# A nanobody at the acidic face of an acyl carrier protein

One glutamate, in a helix near the target's C terminus, was touched by all three binding loops of the starting nanobody. The target was an acyl carrier protein from Bacteria candidate phyla. Structures and changes in binding were judged by computer prediction, without laboratory measurement.

Target sequence: MDKVILDKLYQIISQHTGVDPNDISPEQDFVDDLNISELELAEIISTIEDELEIEIDPEDAKAIRTVADLAIIIEEAGYL

Starting nanobody: QVQLQESGGGLVEAGGSLRLSCLGSGLPDPFLSMGWFRQAPGKEREFVASILYSGRSTNYADSVKGRFTISRDNAKNTVYLQMSSLKPEDTAVYYCAGRSFGTPIVWGQGTQVTVSS

Residues are numbered sequentially along each chain, without an antibody numbering scheme. The glutamate, Glu76, lay beside the target's hydrophobic Ile72 and Ile73, on a largely helical surface that also carried Asp57, Glu59, Asp60, Asp69 and Glu75. Below, changed residues always belong to the binder, and the residues they touched to the target. Each design was made from, and compared with, the best design so far, initially the starting nanobody.

## The acidic patch and the isoleucine pair

The first design changed tyrosine 53 to isoleucine and serine 54 to lysine in CDR2. Tyr53 had rested against Glu59 and Ala63, and Ser54 against Asp57 and Glu59. Both had hydrogen-bonded to Asp60 through their backbones, and Ser54 through its hydroxyl too. The pair was predicted to be strongly deleterious, and no reliable pose emerged. Lysine complements the local charge but may be too long to replace a closely held serine.

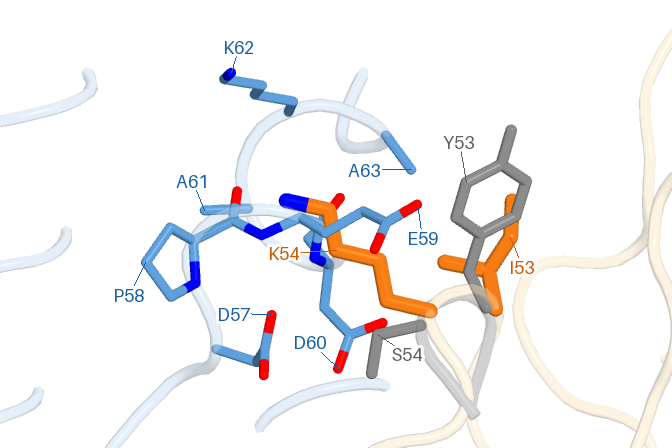
Tyrosine 53 to isoleucine and serine 54 to lysine, overlaid on the earlier pose near Asp57, Glu59 and Asp60, with old side chains gray, new ones orange and target residues blue. Each close-up shows one of several predicted models, with close polar atoms joined by dashes; the text counts only contacts that most of the models share.

Next came leucine 32 to proline in CDR1, with leucine 52 to phenylalanine and tyrosine 53 to threonine. Leu32 had lain against Asp69, Ile72 and Ile73, Leu52 against Asp60, Ile73 and Glu76, and Tyr53 beside Ala63. Predicted binding fell sharply, leaving the complex uncertain. Reshaping both leucines may have spoiled the hydrophobic fit around Ile73.

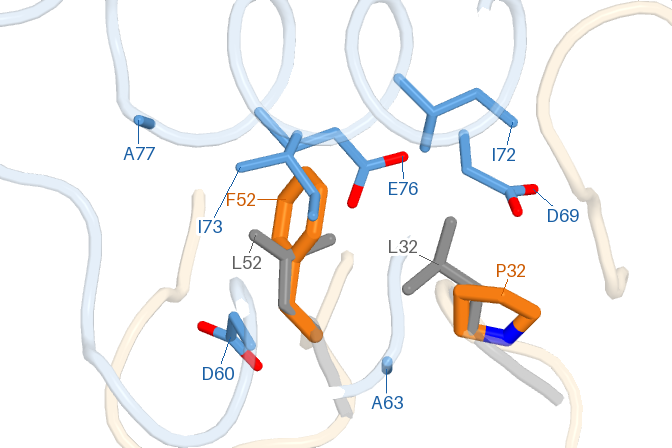
Leucine 32 to proline and leucine 52 to phenylalanine, placed on the earlier pose beside Ile72 and Ile73.

Another design combined leucine 32 to tyrosine, at the isoleucine pair, with serine 100 to glutamine and phenylalanine 101 to arginine in CDR3. Ser100 had only grazed Asp69, while Phe101 had leaned on Arg65 and bonded to Asp69 through its backbone. The result was far inferior by the score and could not be placed reliably. Tyrosine may have crowded the helix, and arginine may have been repelled by the target's Arg65.

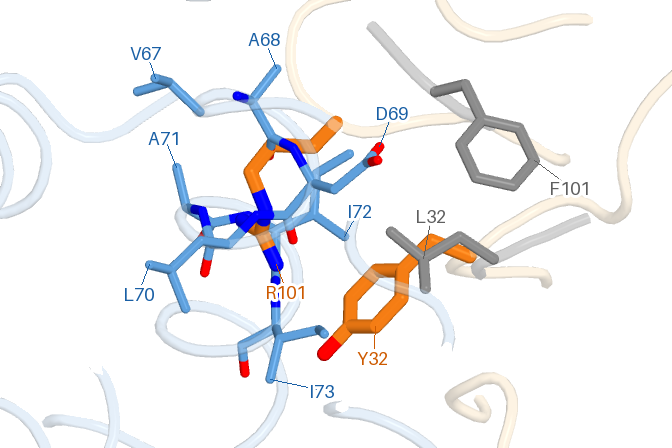
Leucine 32 to tyrosine and phenylalanine 101 to arginine, overlaid on the earlier pose near Asp69, Ile72 and Ile73.

Serine 50 to lysine was then paired with arginine 99 to methionine. Ser50 had brushed Glu76, whereas Arg99 had covered Ile72 and formed salt bridges with Glu75 and Glu76. These changes were predicted to diminish binding greatly, with no dependable pose. Methionine cannot form salt bridges, and a lysine elsewhere probably could not compensate.

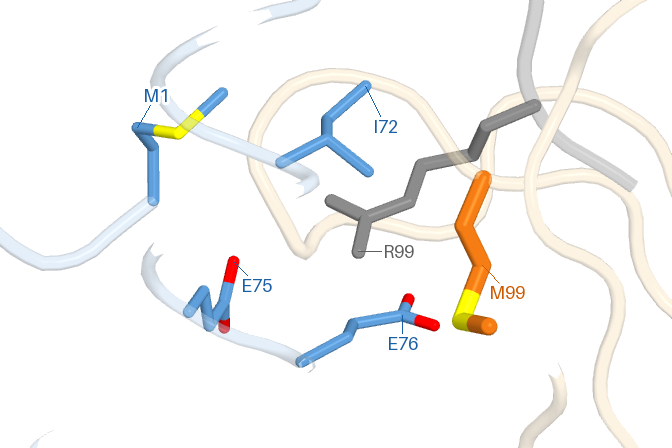
Arginine 99 to methionine, set on the earlier pose near Ile72, Glu75 and Glu76.

Changing leucine 32 to lysine and phenylalanine 101 to serine replaced the side chains against the isoleucine pair and Arg65, respectively. The prediction was strongly deleterious and the orientation unresolved. Burying a charge against isoleucines is one plausible cost.

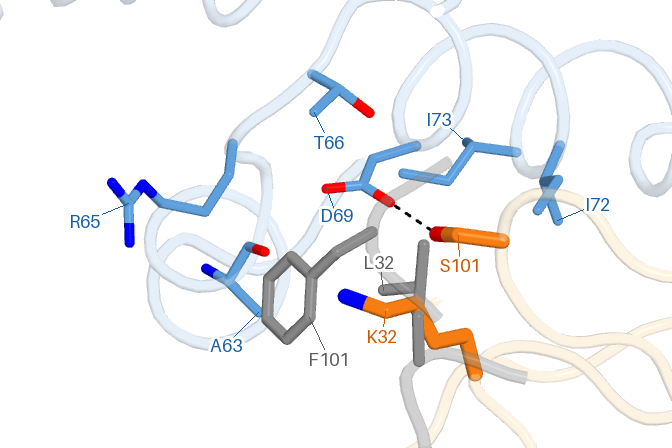
Leucine 32 to lysine and phenylalanine 101 to serine, with Arg65, Asp69, Ile72 and Ile73.

In CDR2, tyrosine 53 to phenylalanine accompanied serine 54 to glycine and arginine 56 to lysine. The first two residues had held Asp60, and Arg56 had formed salt bridges with Asp57 and Glu59. This design was inferior by the score and lacked a trustworthy pose. Although the ring and charge remained, glycine removed a hydroxyl bonded to Asp60 and may have loosened the loop.

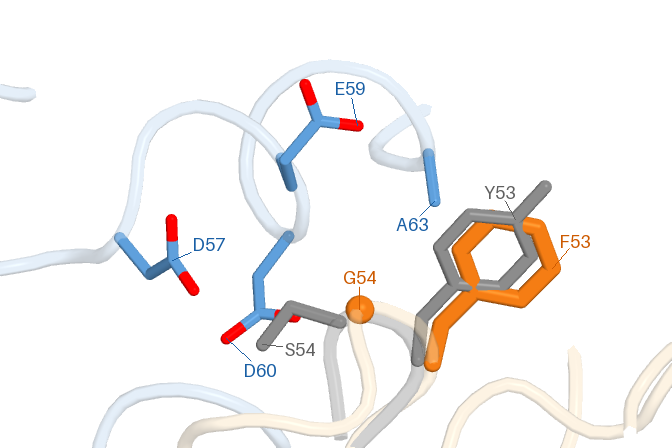
Serine 54 to glycine and tyrosine 53 to phenylalanine, with Asp57, Glu59, Asp60 and Ala63.

Leucine 32 to proline returned with phenylalanine 101 to leucine, altering the contacts with the isoleucine pair and Arg65. Binding was predicted to diminish greatly, and the placement was unreliable. Both changes retained nonpolar character, but proline could have distorted CDR1.

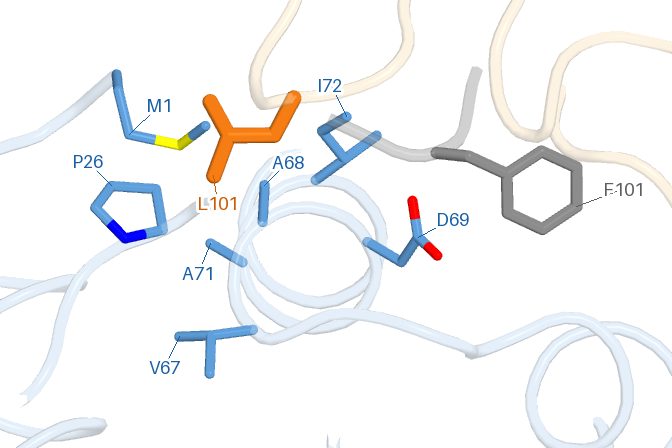
Phenylalanine 101 to leucine, overlaid on the earlier pose near Ala68, Asp69 and Ile72.

## Around Glu76, Asp60 and Asp69

Serine 33 to alanine, tyrosine 53 to serine and glycine 102 to serine spanned all three loops. Ser33 had hydrogen-bonded to Glu76, and the backbones of Tyr53 and Gly102 to Asp60 and Asp69, respectively. The combination was predicted to be highly deleterious and gave no credible pose. Losing both the hydroxyl at 33 and the nonpolar bulk at 53 may have contributed.

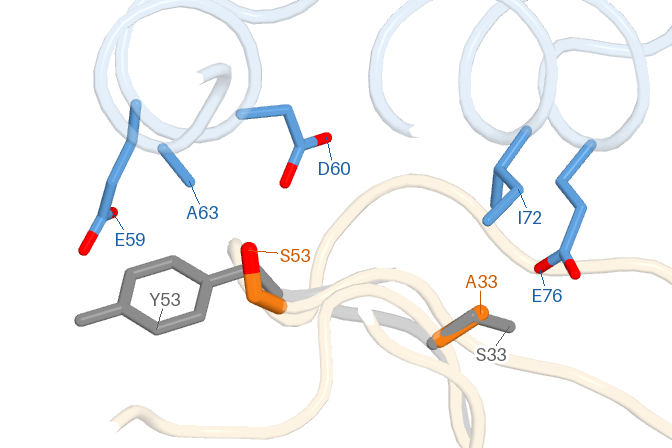
Tyrosine 53 to serine and serine 33 to alanine, placed on the earlier pose near Asp60, Ala63 and Glu76.

Leucine 32 to lysine was next combined with phenylalanine 101 to tyrosine, again at the isoleucine pair and Arg65. By the score it was far inferior, and its pose remained uncertain. Since position 101 gained only a hydroxyl, suspicion fell on the lysine, although it was never tested alone.

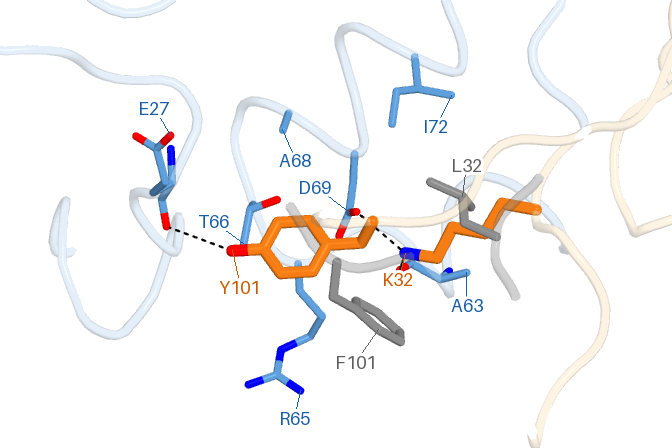
Phenylalanine 101 to tyrosine and leucine 32 to lysine, with Arg65, Asp69 and Ile72.

The following design carried tyrosine 53 to histidine, serine 54 to arginine and asparagine 59 to tyrosine. Tyr53 and Ser54 had bonded to Asp60, and Asn59 to the backbone of Glu76. A large loss of binding was predicted, without a settled pose. Larger side chains at 54 and 59 may have disrupted these close polar contacts.

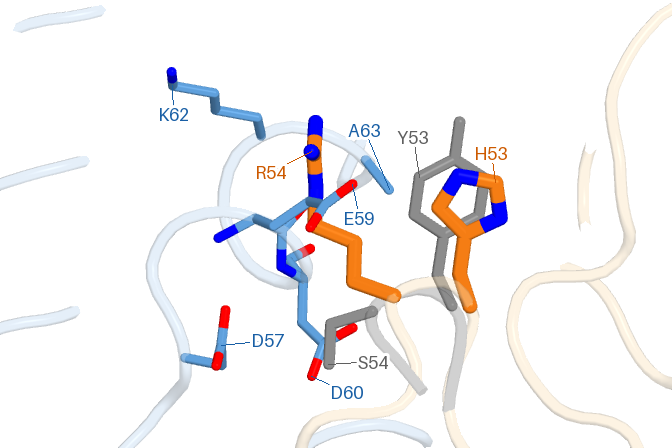
Serine 54 to arginine and tyrosine 53 to histidine, overlaid on the earlier pose near Asp57, Glu59 and Asp60.

Tyrosine 53 to isoleucine and phenylalanine 101 to glycine removed the rings lying against Glu59 and Ala63 on one side and Arg65 on the other. Together they were predicted to boost binding greatly, and this became the best design so far. Ile53 packed against Asp60 and Ala63, both positions kept their backbone hydrogen bonds, and the binder's Ser50 gained one to Glu76. Less bulk may have let the loops settle more closely, though neither change could be credited alone. The same isoleucine had appeared in the first design, which made Lys54 the likelier liability there.

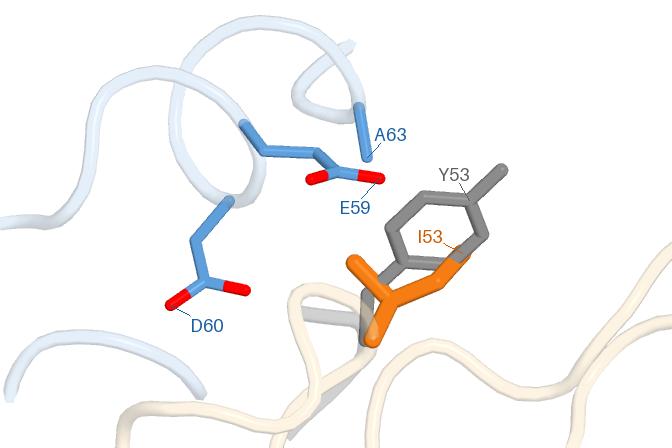
Tyrosine 53 to isoleucine, with Glu59, Asp60 and Ala63.

With Ile53 and Gly101 in place, the next design made serine 33 to alanine and glycine 101 to phenylalanine. Ser33 had bonded to Glu76, and the Gly101 backbone to Asp69. The pair was predicted to be strongly deleterious. Ala33 scarcely reached the target, Phe101 rested on Arg65 and Asp69 without the backbone bond, and the binder's Arg99 lost its salt bridge to Glu76. The polar anchoring along this helix appeared to have weakened.

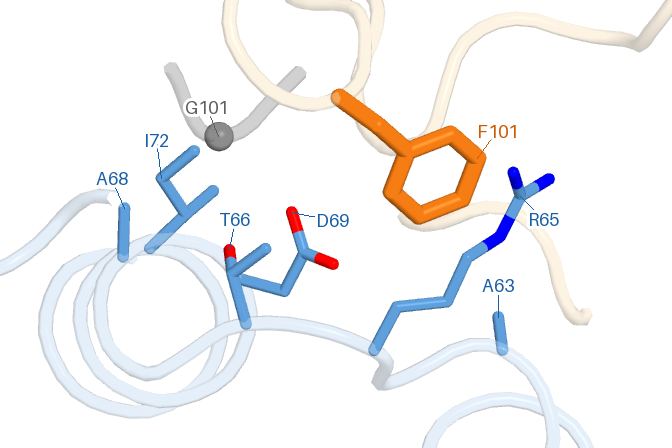
Glycine 101 to phenylalanine, with Arg65, Asp69 and Ile72.

Leucine 32 to phenylalanine, serine 33 to arginine and serine 50 to asparagine altered the contact with the isoleucine pair and both serines bonded to Glu76. The design proved far inferior by the score. Phe32 extended to Ala63 and Ile64, while Arg33 and Asn50 bonded to the backbones of Ile72 and Tyr79, respectively. The binder's Phe37 and Phe47 reached the target's C-terminal tail, but Ile53 lost its bond to Asp60. The larger residues seemed to shift the nanobody, trading established contacts for less useful ones.

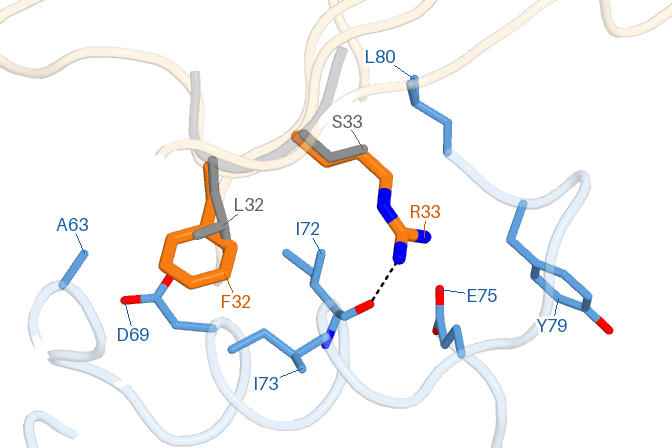
Leucine 32 to phenylalanine and serine 33 to arginine, with Ile72, Ile73, Tyr79 and Leu80.

## CDR2 and the neighbouring loops

Serine 54 to lysine was tried with asparagine 59 to alanine and serine 100 to aspartate. Ser54 had held Asp60, whereas Asn59 now only skimmed Glu76, and Ser100 lay loosely by Asp69 and Ile72. Predicted binding dropped steeply, and no reliable complex resulted. Lysine again removed the hydroxyl at 54, and the new aspartate may have been repelled by Asp69.

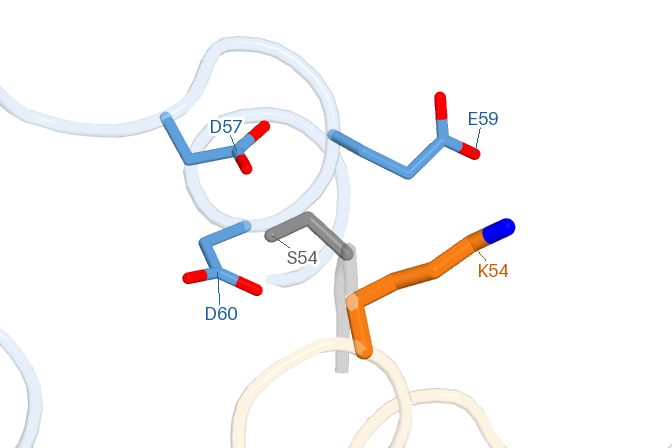
Serine 54 to lysine, with Asp57, Glu59 and Asp60.

Arginine 56 to lysine and serine 57 to glycine replaced the salt-bridge partner of Asp57 and Glu59 and a hydrogen-bond partner of Asp60. The changes were predicted to diminish binding. Lys56 bridged only to Asp57, and Gly57 no longer bonded to Asp60. The binder's Ser50 and Ile53 also lost their bonds to Glu76 and Asp60, suggesting a generally looser CDR2.

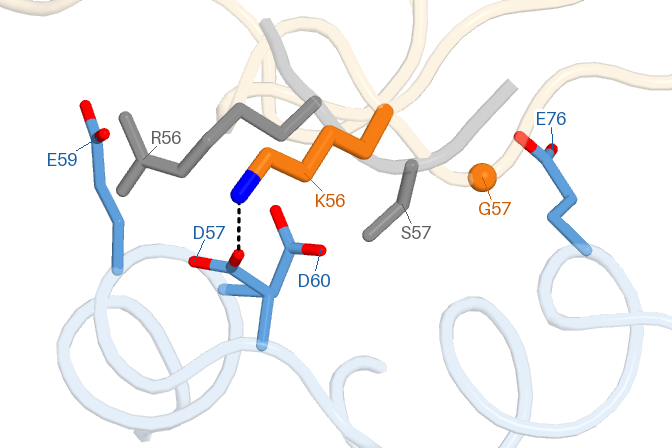
Arginine 56 to lysine and serine 57 to glycine, with Asp57, Glu59, Asp60 and Glu76.

Arginine 56 to lysine was also combined with serine 33 to tryptophan and serine 100 to arginine. Arg56 had paired with Asp57 and Glu59, Ser33 had bonded to Glu76, and Ser100 had made little contact. This set was predicted to be beneficial and became the best design so far. Trp33 kept a hydrogen bond to Glu76 while packing against Ile72, Arg100 bonded to the backbone of Ala63, and Lys56 retained Asp57. The binder's Asn59 engaged Glu76 more fully, although Ser57 lost its bond to Asp60 and Arg99 its salt bridge to Glu76. An indole offers both a donor and a nonpolar face, which plausibly suited this spot, but the gain belonged to the changes jointly.

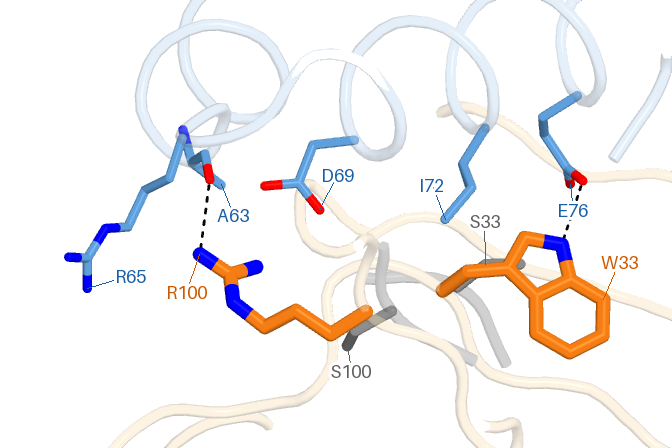
Serine 33 to tryptophan and serine 100 to arginine, with Ala63, Asp69, Ile72 and Glu76.

From that design came leucine 52 to arginine, lysine 56 to arginine and glycine 102 to lysine. Leu52 had sat against Asp60, Ile73 and Glu76, Lys56 had paired with Asp57, and Gly102 had hovered near Glu27, Thr66 and Ala68. The prediction was severely deleterious, with no dependable pose. Arg56 had been accommodated earlier, so a charge against Ile73 or crowding at 102 seemed the likelier cause.

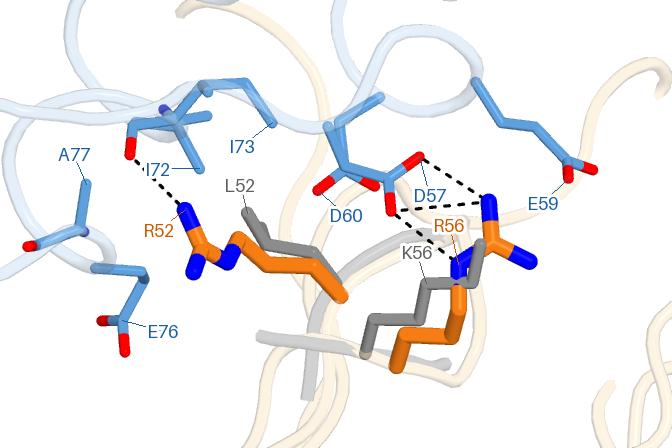
Leucine 52 to arginine and lysine 56 to arginine, overlaid on the earlier pose near Asp57, Asp60 and Ile73.

## Contacts from Ala63 to Ile73

Isoleucine 53 to serine, arginine 100 to glycine and glycine 101 to phenylalanine were made together. Ile53 had packed against Asp60 and Ala63, Arg100 had bonded to the Ala63 backbone, and Gly101 to Asp69. Binding was predicted to diminish greatly. Ser53 added a side-chain bond to Asp60, Gly100 made only glancing contact, and Phe101 returned to Arg65 while keeping the Asp69 bond. The new contacts apparently did not repay the loss of those around Ala63.

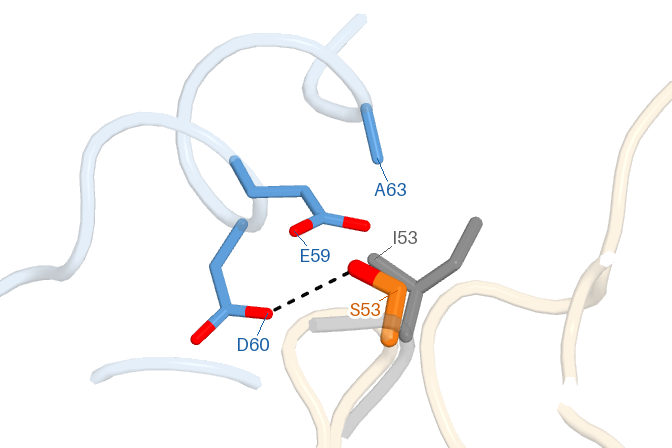
Isoleucine 53 to serine, with Glu59, Asp60 and Ala63.

Leucine 32 to valine and leucine 52 to methionine changed the two side chains that met at Ile73. Though conservative, the pair was far inferior by the score. Val32 hardly reached Asp69 or the isoleucines, while Met52 kept the old contacts and added Ile72. The binder's Trp33 gained packing against Glu76, and Ser54 lost contact with Asp57. Valine was probably too short to cover the patch, though methionine may have contributed.

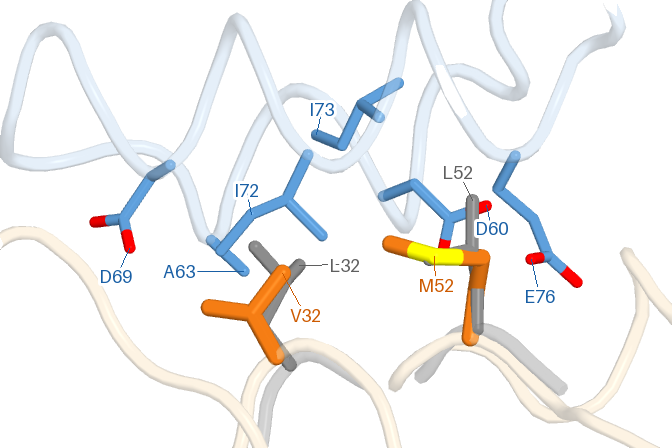
Leucine 52 to methionine and leucine 32 to valine, with Asp69, Ile72, Ile73 and Glu76.

## The interface as a whole

The best design overall carried serine 33 to tryptophan, tyrosine 53 to isoleucine, arginine 56 to lysine, serine 100 to arginine and phenylalanine 101 to glycine. It was predicted to bind far better than the starting nanobody, and its interface was modelled with confidence.

Final sequence: QVQLQESGGGLVEAGGSLRLSCLGSGLPDPFLWMGWFRQAPGKEREFVASILISGKSTNYADSVKGRFTISRDNAKNTVYLQMSSLKPEDTAVYYCAGRRGGTPIVWGQGTQVTVSS

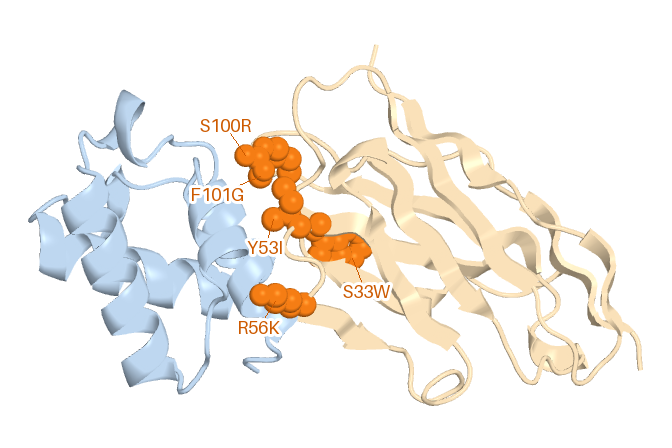
The final complex, with the target pale blue, the binder pale orange and side chains that differ from the start as orange spheres.

Because changes always came in groups, preferences at single positions remained inferences. The predictions favored leucines at binder positions 32 and 52 over the target's Ile72 and Ile73, with tryptophan at 33 covering Ile72 and bonding to Glu76. They favored Ser50 and Asn59 as further partners for Glu76, and Ile53 and Ser54 to hold Asp60. Positive side chains fitted at 56 and 99, facing Asp57 and Glu75, and at 100, reaching the Ala63 backbone. Glycine sufficed at 101, where the backbone bonded to Asp69.

The predictions disfavored designs that replaced either leucine, Ser54 or Arg99, or restored the ring at 101. Acidic as this target was, added positive charge was no general remedy: the favored arrangement kept it around the edges of a closely fitted hydrophobic centre.